# Fitting a minibinder to a Pontibacter response regulator

This site asks a binder to cover a mixed surface. One target helix displays tyrosine, isoleucine and leucine among hydroxyl, amide and charged groups, and nearby segments add proline, phenylalanine and further charges. Burying the nonpolar groups is favorable, but polar groups that lose their water need new partners.

The target is a response regulator from Pontibacter, possibly a single domain of it: MKKKILLIDDDSTYIYILKQLLKKHDEVGEIVTAESGSEALGILKSDFEMCQMPVVIISDIEMPVMNGILFLRELESLKLVDHRITKIVLNSNNSRYDDMDWSVESPDIVYFQKPLNFKKILLILSDQH

The starting design is a 66-residue minibinder with three helices: NPPADAAELARLARQPDTPEIRREMRRILRRYLREVLGDDDPGRVFSEEEMEEFLSGFIAYMRERQ

This is the structural model for those sequences.
Amino acid sequence: MKKKILLIDDDSTYIYILKQLLKKHDEVGEIVTAESGSEALGILKSDFEMCQMPVVIISDIEMPVMNGILFLRELESLKLVDHRITKIVLNSNNSRYDDMDWSVESPDIVYFQKPLNFKKILLILSDQH
Amino acid sequence: NPPADAAELARLARQPDTPEIRREMRRILRRYLREVLGDDDPGRVFSEEEMEEFLSGFIAYMRERQ
């Protein structure tokens, strides 16, 4: 079964490039994009009702209005994500996040500094349930 | 610098779609990909045809998001 992925980032250029890099991997299926946390929540609420939740969510941290941390907390509050099924990846250009302990937010959060090169993409795709 | 290259690509995608603009976009995209692909050469990952499809899709994508 090909993997459905949700990409969340307000940088339209980065999100387009990342989408193309992901498409080079045969295990990748549908790629959905959102340019804000609010847009992403709308998508995920619909996907939850339709039983079409992504197996990977890749979110920027620094986004206007709803940053990636607030987005994650809202997902947890609404109980939209089953961490046995969906892997959550945070990424950022800001090095302040490089040494944070993400396990305090959720035990299964993966973090990478941007950009997501092929090595990091393979790690994201290879760690399955 | 990948963030600067990404910003310049976005700027160029919003200008008239001319051969000169596409040539500059190809140059910057190849530089960006060299920096983000690590051990892989962009020409080995993306064929010439794939690179042109990439640019055409990117221009359309950026214009829809105006």

Every structure and outcome here is computed, and none comes from an experiment. Each step is compared with the parent, the best design up to that point.

## Step 1: V36A and F58R

V36A with F58R ranks far worse than the starting design. In the parent, binder V36 rests on target P115 and binder F58 covers target T13 and Y16. The variant cannot be placed reliably, plausibly because one nonpolar contact shrinks while the other acquires a charge.

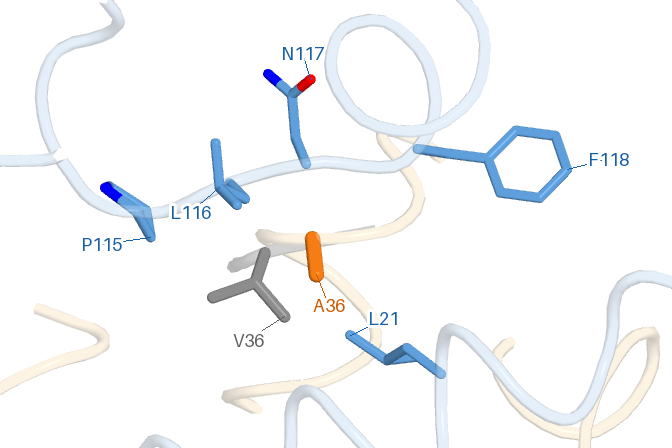
V36A near target L21, P115 and F118, with the old side chain gray, the new one orange and target residues blue. In every panel, a dashed line is a polar contact in that particular model; the text follows the consensus of the predictions, so the two can differ.

## Step 2: L33Y and G57A

L33Y and G57A are predicted to be very harmful together. Binder L33 only grazes target I17 and L21, whereas tyrosine settles against L21. Binder F46 loses that same leucine, suggesting competition for space, although new contacts form around target P115 and F118. Binder position 57 stays marginal.

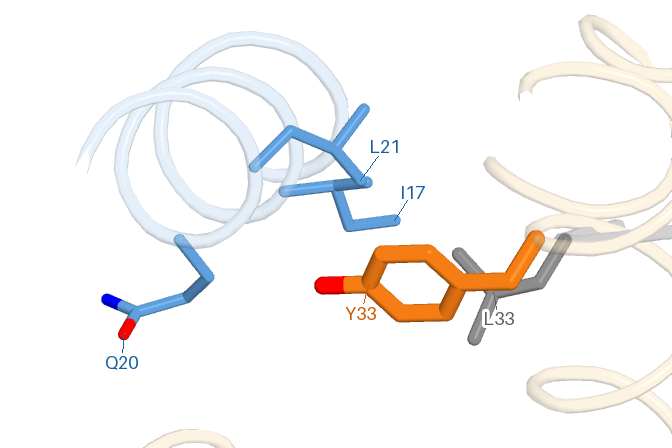
L33Y beside target I17, Q20 and L21.

## Step 3: F54L and R65F

F54L with R65F is predicted to be harmless, but no improvement, so the parent stays. Leucine preserves the contacts of binder F54 with target Y16, I17 and Q20, so a ring seems dispensable there. R65F gives up the salt bridge to target E35 without an evident net cost.

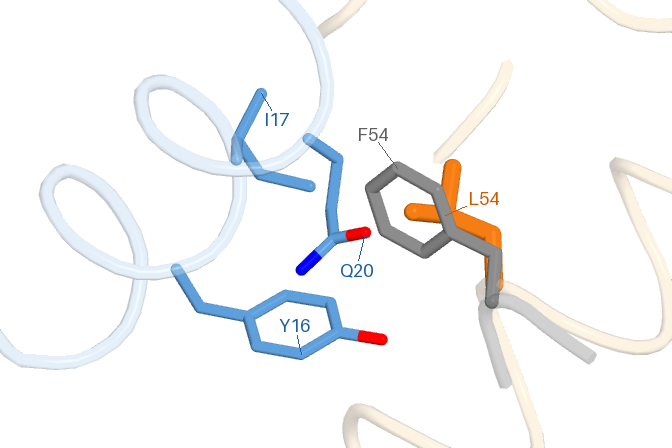
F54L with target Y16, I17 and Q20.

## Step 4: F54D and Y61R

By the score, F54D with Y61R is far inferior. Both original rings lie against target Y16, and binder Y61 also hydrogen-bonds to target E35. No dependable binding geometry emerges, probably because charged groups are costly to bury along this helix.

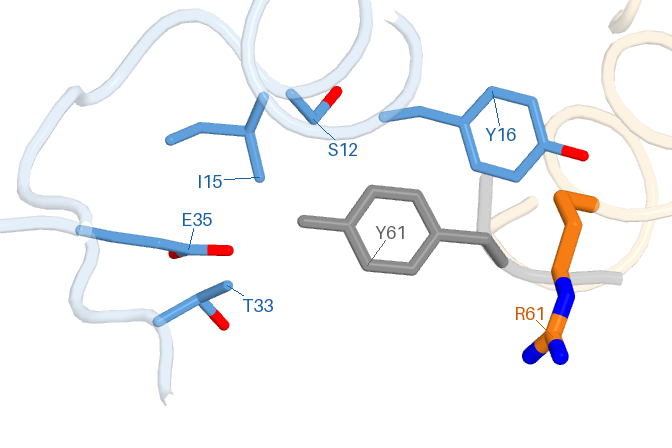
Y61R near target S12, I15, Y16 and E35.

## Step 5: Y32F and F46Y

The pair Y32F and F46Y ranks much worse. Binder position 32 still meets target I17 without its hydroxyl, while position 46 keeps target K24 but leaves L21. These modest changes do not explain so large a drop, and neither edit can be blamed alone.

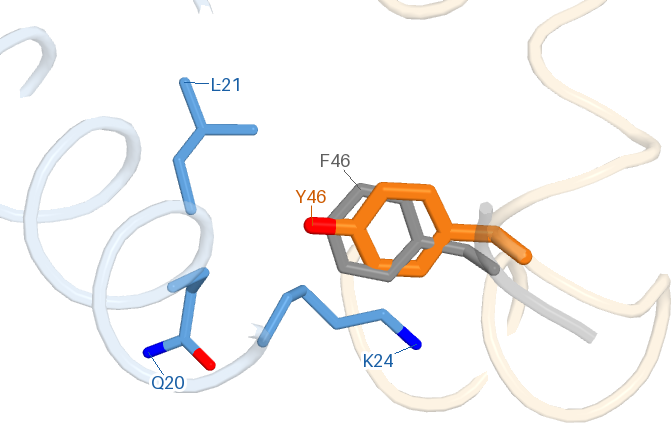
F46Y beside target Q20, L21 and K24.

## Step 6: L33K and D40E

L33K plus D40E is predicted to be harmful. The lysine finds no lasting partner, while the glutamate forms a salt bridge with target K119. The binder shifts, gaining some contacts but separating its V36 and L37 from target P115 and F118. The new charge pair apparently fails to repay the rearrangement.

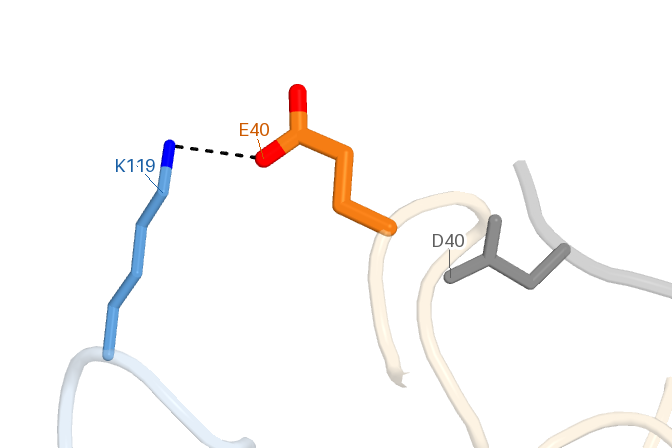
D40E and target K119, with the old binder overlaid on the new pose.

## Step 7: F46W and E50D

With F46W and E50D, the design ranks worse. Tryptophan contacts target Q20 and L21 in place of L21 and K24, and aspartate retains the salt bridge to target K24. Binder V45 loses target F118 and binder F54 loses its backbone hydrogen bond to target Y16, perhaps to accommodate the larger ring or shorter acid.

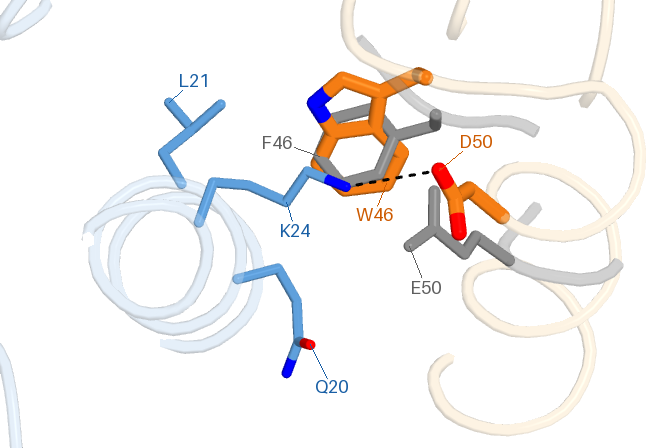
F46W and E50D with target Q20, L21 and K24.

## Step 8: E53Y and F58L

E53Y with F58L is inferior by the score. Binder position 53 only brushes target Y16 either way. Leucine at 58 still covers target T13 and Y16, but its backbone hydrogen bond to Y16 disappears, as does the one from binder A6 to target T13. The smaller side chain may seat the helix less well.

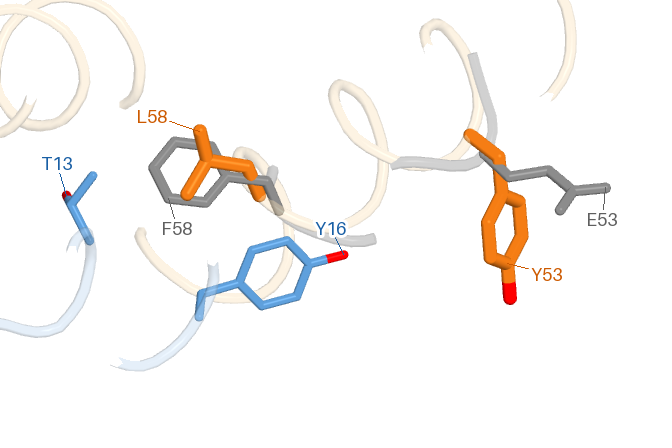
F58L and E53Y near target T13 and Y16.

## Step 9: A6D and G57T

A6D combined with G57T ranks far worse. In the parent, binder A6 sits against target T13 and binder G57 skims target Y16. The variant has no trustworthy placement. Crowding at either small residue could be responsible, as could bringing an acid near target D11.

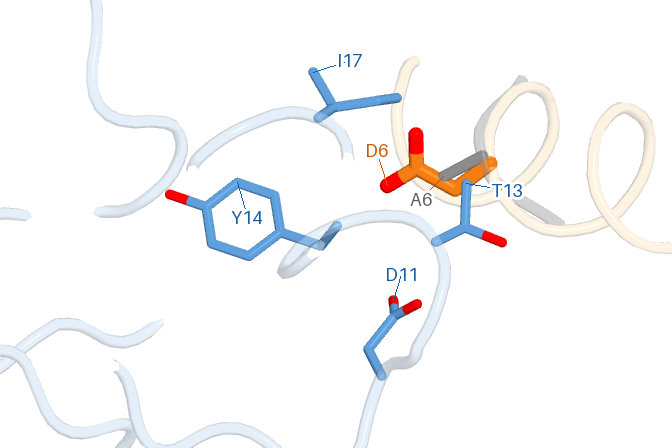
A6D among target D11, T13, Y14 and I17.

## Step 10: L33E and V36I

The prediction for L33E with V36I is that they are harmful. Glutamate loses the light contact of binder L33 with target I17 and L21, a poor setting for a charge. Isoleucine at 36 trades target P115 for L21 and N117, and binder F54 loses its backbone hydrogen bond. Either edit could account for the decline.

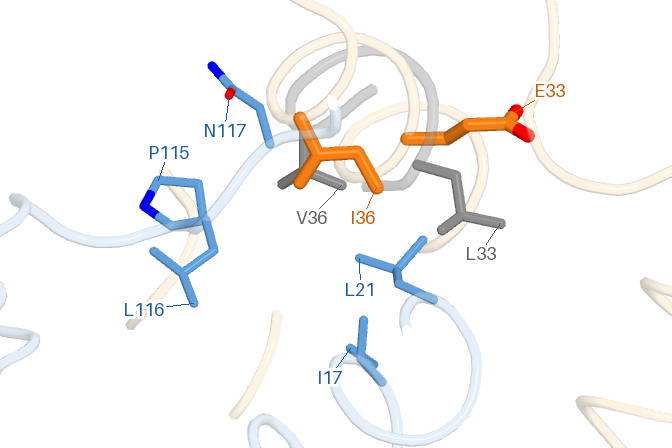
V36I and L33E near target I17, L21, P115 and N117.

## Step 11: L37F and V45K

L37F with V45K ranks about level with the parent and is not kept. Phenylalanine at 37 moves from target F118 to I17, L21 and P115. Lysine at 45 surrenders valine's contact with target F118 and most of its hold on target K24. The gain and loss may cancel.

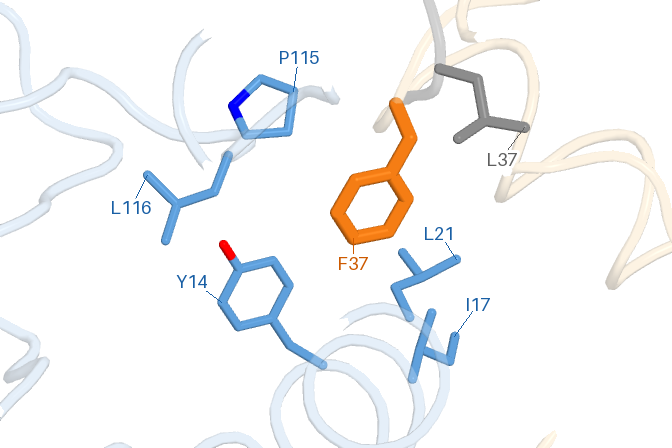
L37F with target I17, L21 and P115, the old binder overlaid on the new pose.

## Step 12: L37I and F46Y

L37I with F46Y ranks far better, and both edits pass into the new parent. Isoleucine maintains the contact with target F118. Tyrosine stays against target K24 and hydrogen-bonds to the backbone of target Q20, which a phenylalanine ring cannot do. Binder V36 gains target L21 and N117, binder P2 gains target P115, and binder A6 leaves target T13.

F46Y also appears in step 5, without this hydrogen bond and with the opposite outcome. Its value may depend on its neighbors, or the accompanying edits may drive both results.

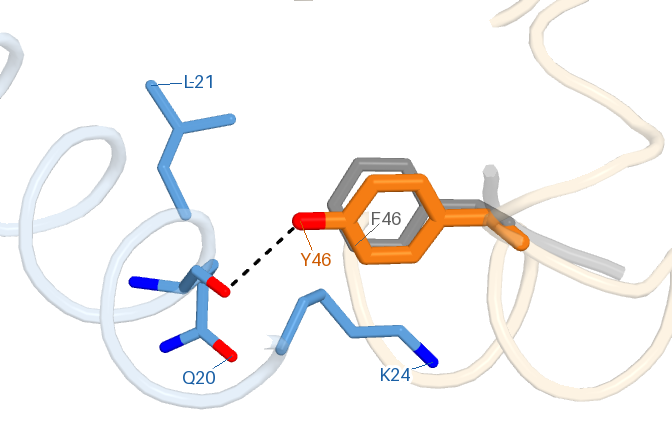
F46Y with target Q20, L21 and K24.

## Step 13: V36Q and Y61F

Against the new parent, V36Q with Y61F is far inferior by the score. Glutamine loses target N117 and puts a polar amide by nonpolar target L21 and P115, a likely burden. Phenylalanine at 61 retains target S12 and Y16. Elsewhere, binder Y46 loses its hydrogen bond and binder V45 leaves target F118.

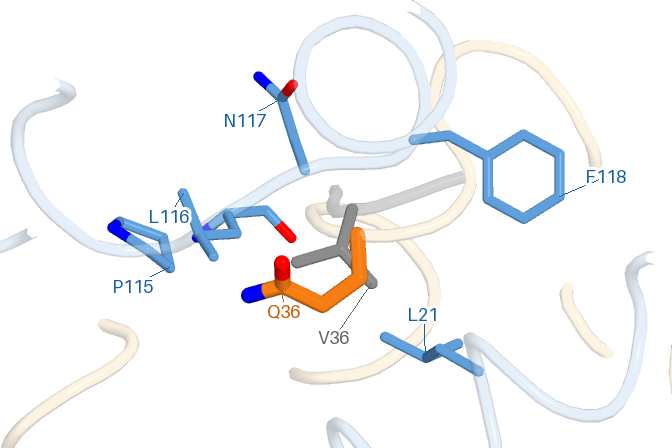
V36Q among target L21, P115, N117 and F118.

## Step 14: P3M and A60V

P3M and A60V are predicted to be helpful, and both are carried forward. Binder P3 has no persistent contact, but flexible, nonpolar methionine reaches target Y14, N93, K114 and P115. Binder A10 gains target T13, and binder Y61 hydrogen-bonds to the backbone of target S12 as binder M62 leaves it. Position 60 stays off the interface, making methionine the likelier contributor, though no variant isolates it.

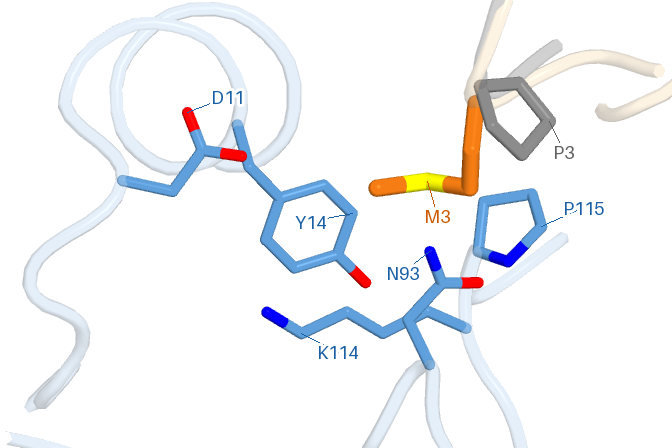
P3M near target Y14, N93, K114 and P115.

## Step 15: E50Q and F58W

Adding E50Q and F58W makes the design rank far worse. Neutral glutamine forfeits the salt bridge to target K24. Tryptophan keeps the contacts of binder F58 and extends to target S12, where binder Y61 loses its hydrogen bond. Lost charge pairing and crowding are both plausible causes.

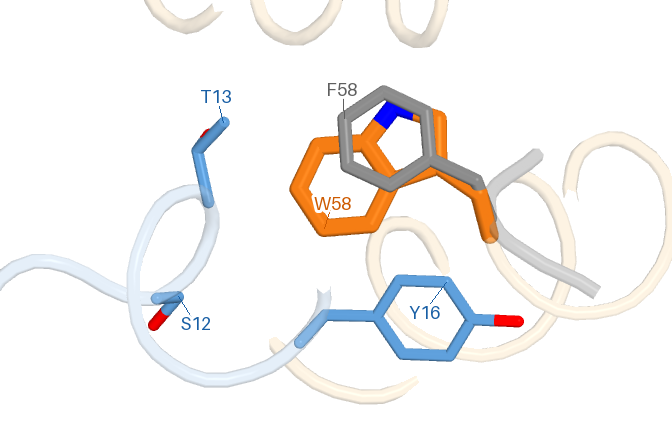
F58W beside target S12, T13 and Y16.

## Step 16: P2I and R65Y

P2I with R65Y is predicted to be very harmful. Isoleucine still meets target P115, but tyrosine abandons arginine's contacts with target S12 and E35. Binder M3, V36 and Y61 also lose interactions. Since step 3 tolerates losing the salt bridge, this wider loosening may matter more.

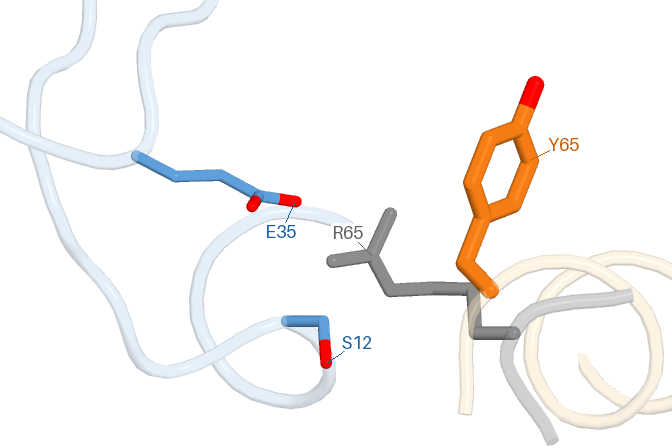
R65Y near target S12 and E35.

## Step 17: R14A and D39E

R14A and D39E leave the ranking essentially unchanged, and the parent is retained. Neither binder position engages the target consistently before or after, which fits the neutral result.

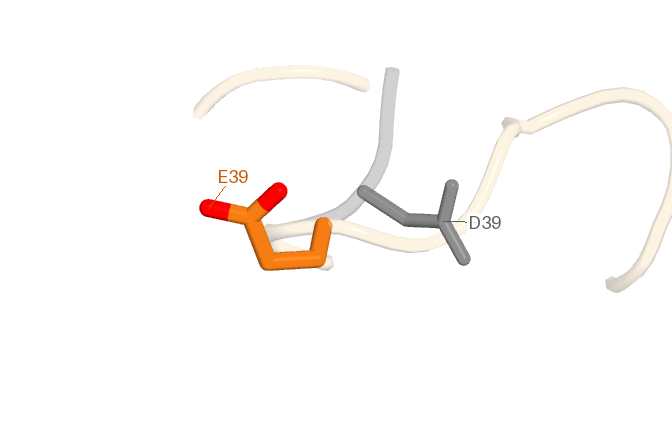
D39E, with no target residue near enough to draw.

## Step 18: V36H and F58V

V36H with F58V ranks much worse. Binder V36 normally nestles among target L21, P115 and N117, while binder F58 spans target T13 and Y16. The variant's placement is uncertain. As in step 1, altering both positions seems to remove support from two parts of the site.

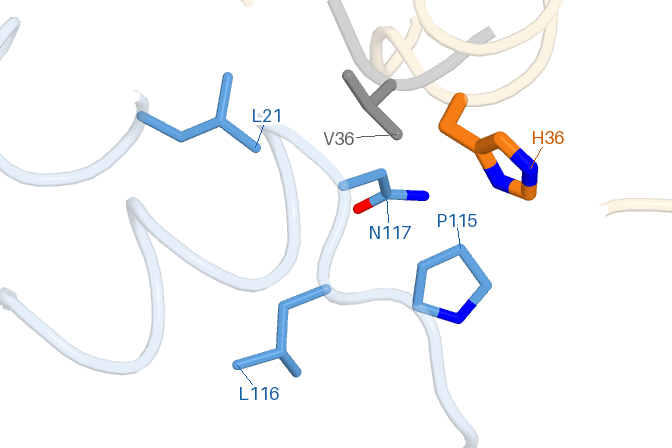
V36H with target L21, P115 and N117.

## Step 19: M3R and G57P

M3R plus G57P is far inferior by the score. Arginine exchanges methionine's packing for a salt bridge to target D11, but approaches the positive target K114. Proline remains peripheral to target Y16 and may distort the third helix. Binder V36 also loses its backbone hydrogen bond to target F118, and binder R44 nears the like-charged target K24.

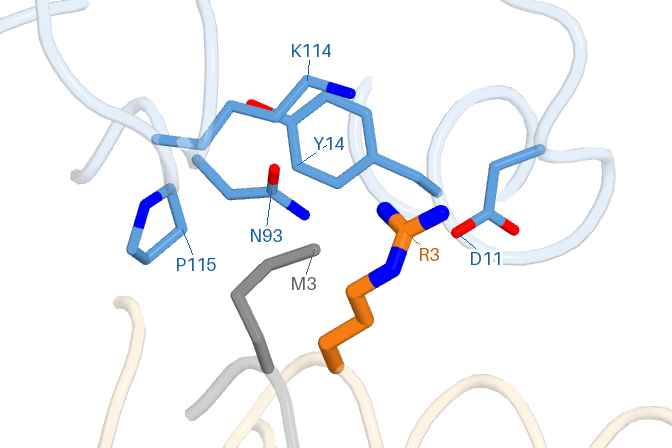
M3R among target D11, Y14, K114 and P115.

## The design with P3M, L37I, F46Y and A60V

The best design comes from step 14. It ranks far better than the start, and its interface is predicted with confidence.

Its sequence is: NPMADAAELARLARQPDTPEIRREMRRILRRYLREVIGDDDPGRVYSEEEMEEFLSGFIVYMRERQ

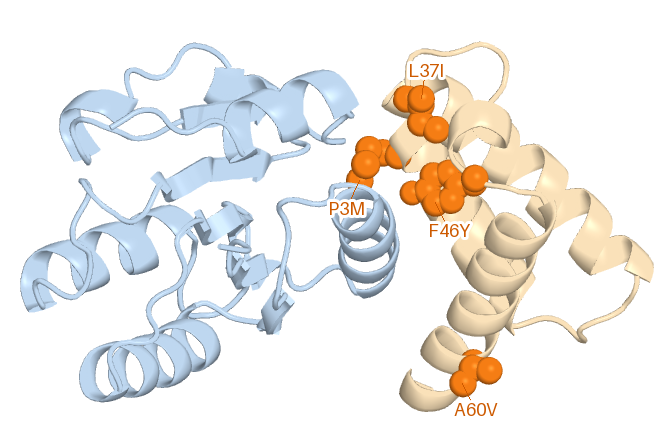
The final complex, with the target pale blue, the binder pale orange and side chains that differ from the start as orange spheres.

## What this target wants

The predictions favor nonpolar cover along the target helix. Binder F54, F58 and Y61 surround target Y16, and binder Y32 meets target I17. Leucine appears acceptable at 54, whereas every pair that replaces F58 ranks worse.

Around target P115 and F118, the favored binder has proline at 2, methionine at 3, a compact valine at 36 and isoleucine at 37. Near target Q20 and K24, it uses V45 for packing, a hydrogen-bonding Y46 in combination with I37, and an acid at 50. The salt bridge from binder R65 to target E35 looks less essential.

Because the edits come in pairs, rules for single positions remain inferences. The predictions disfavor charges at binder positions 3, 6, 33, 54, 58 and 61, polar side chains at 36, and replacements for G57. They also give no net reward to new salt bridges that arrive with a loss of existing packing.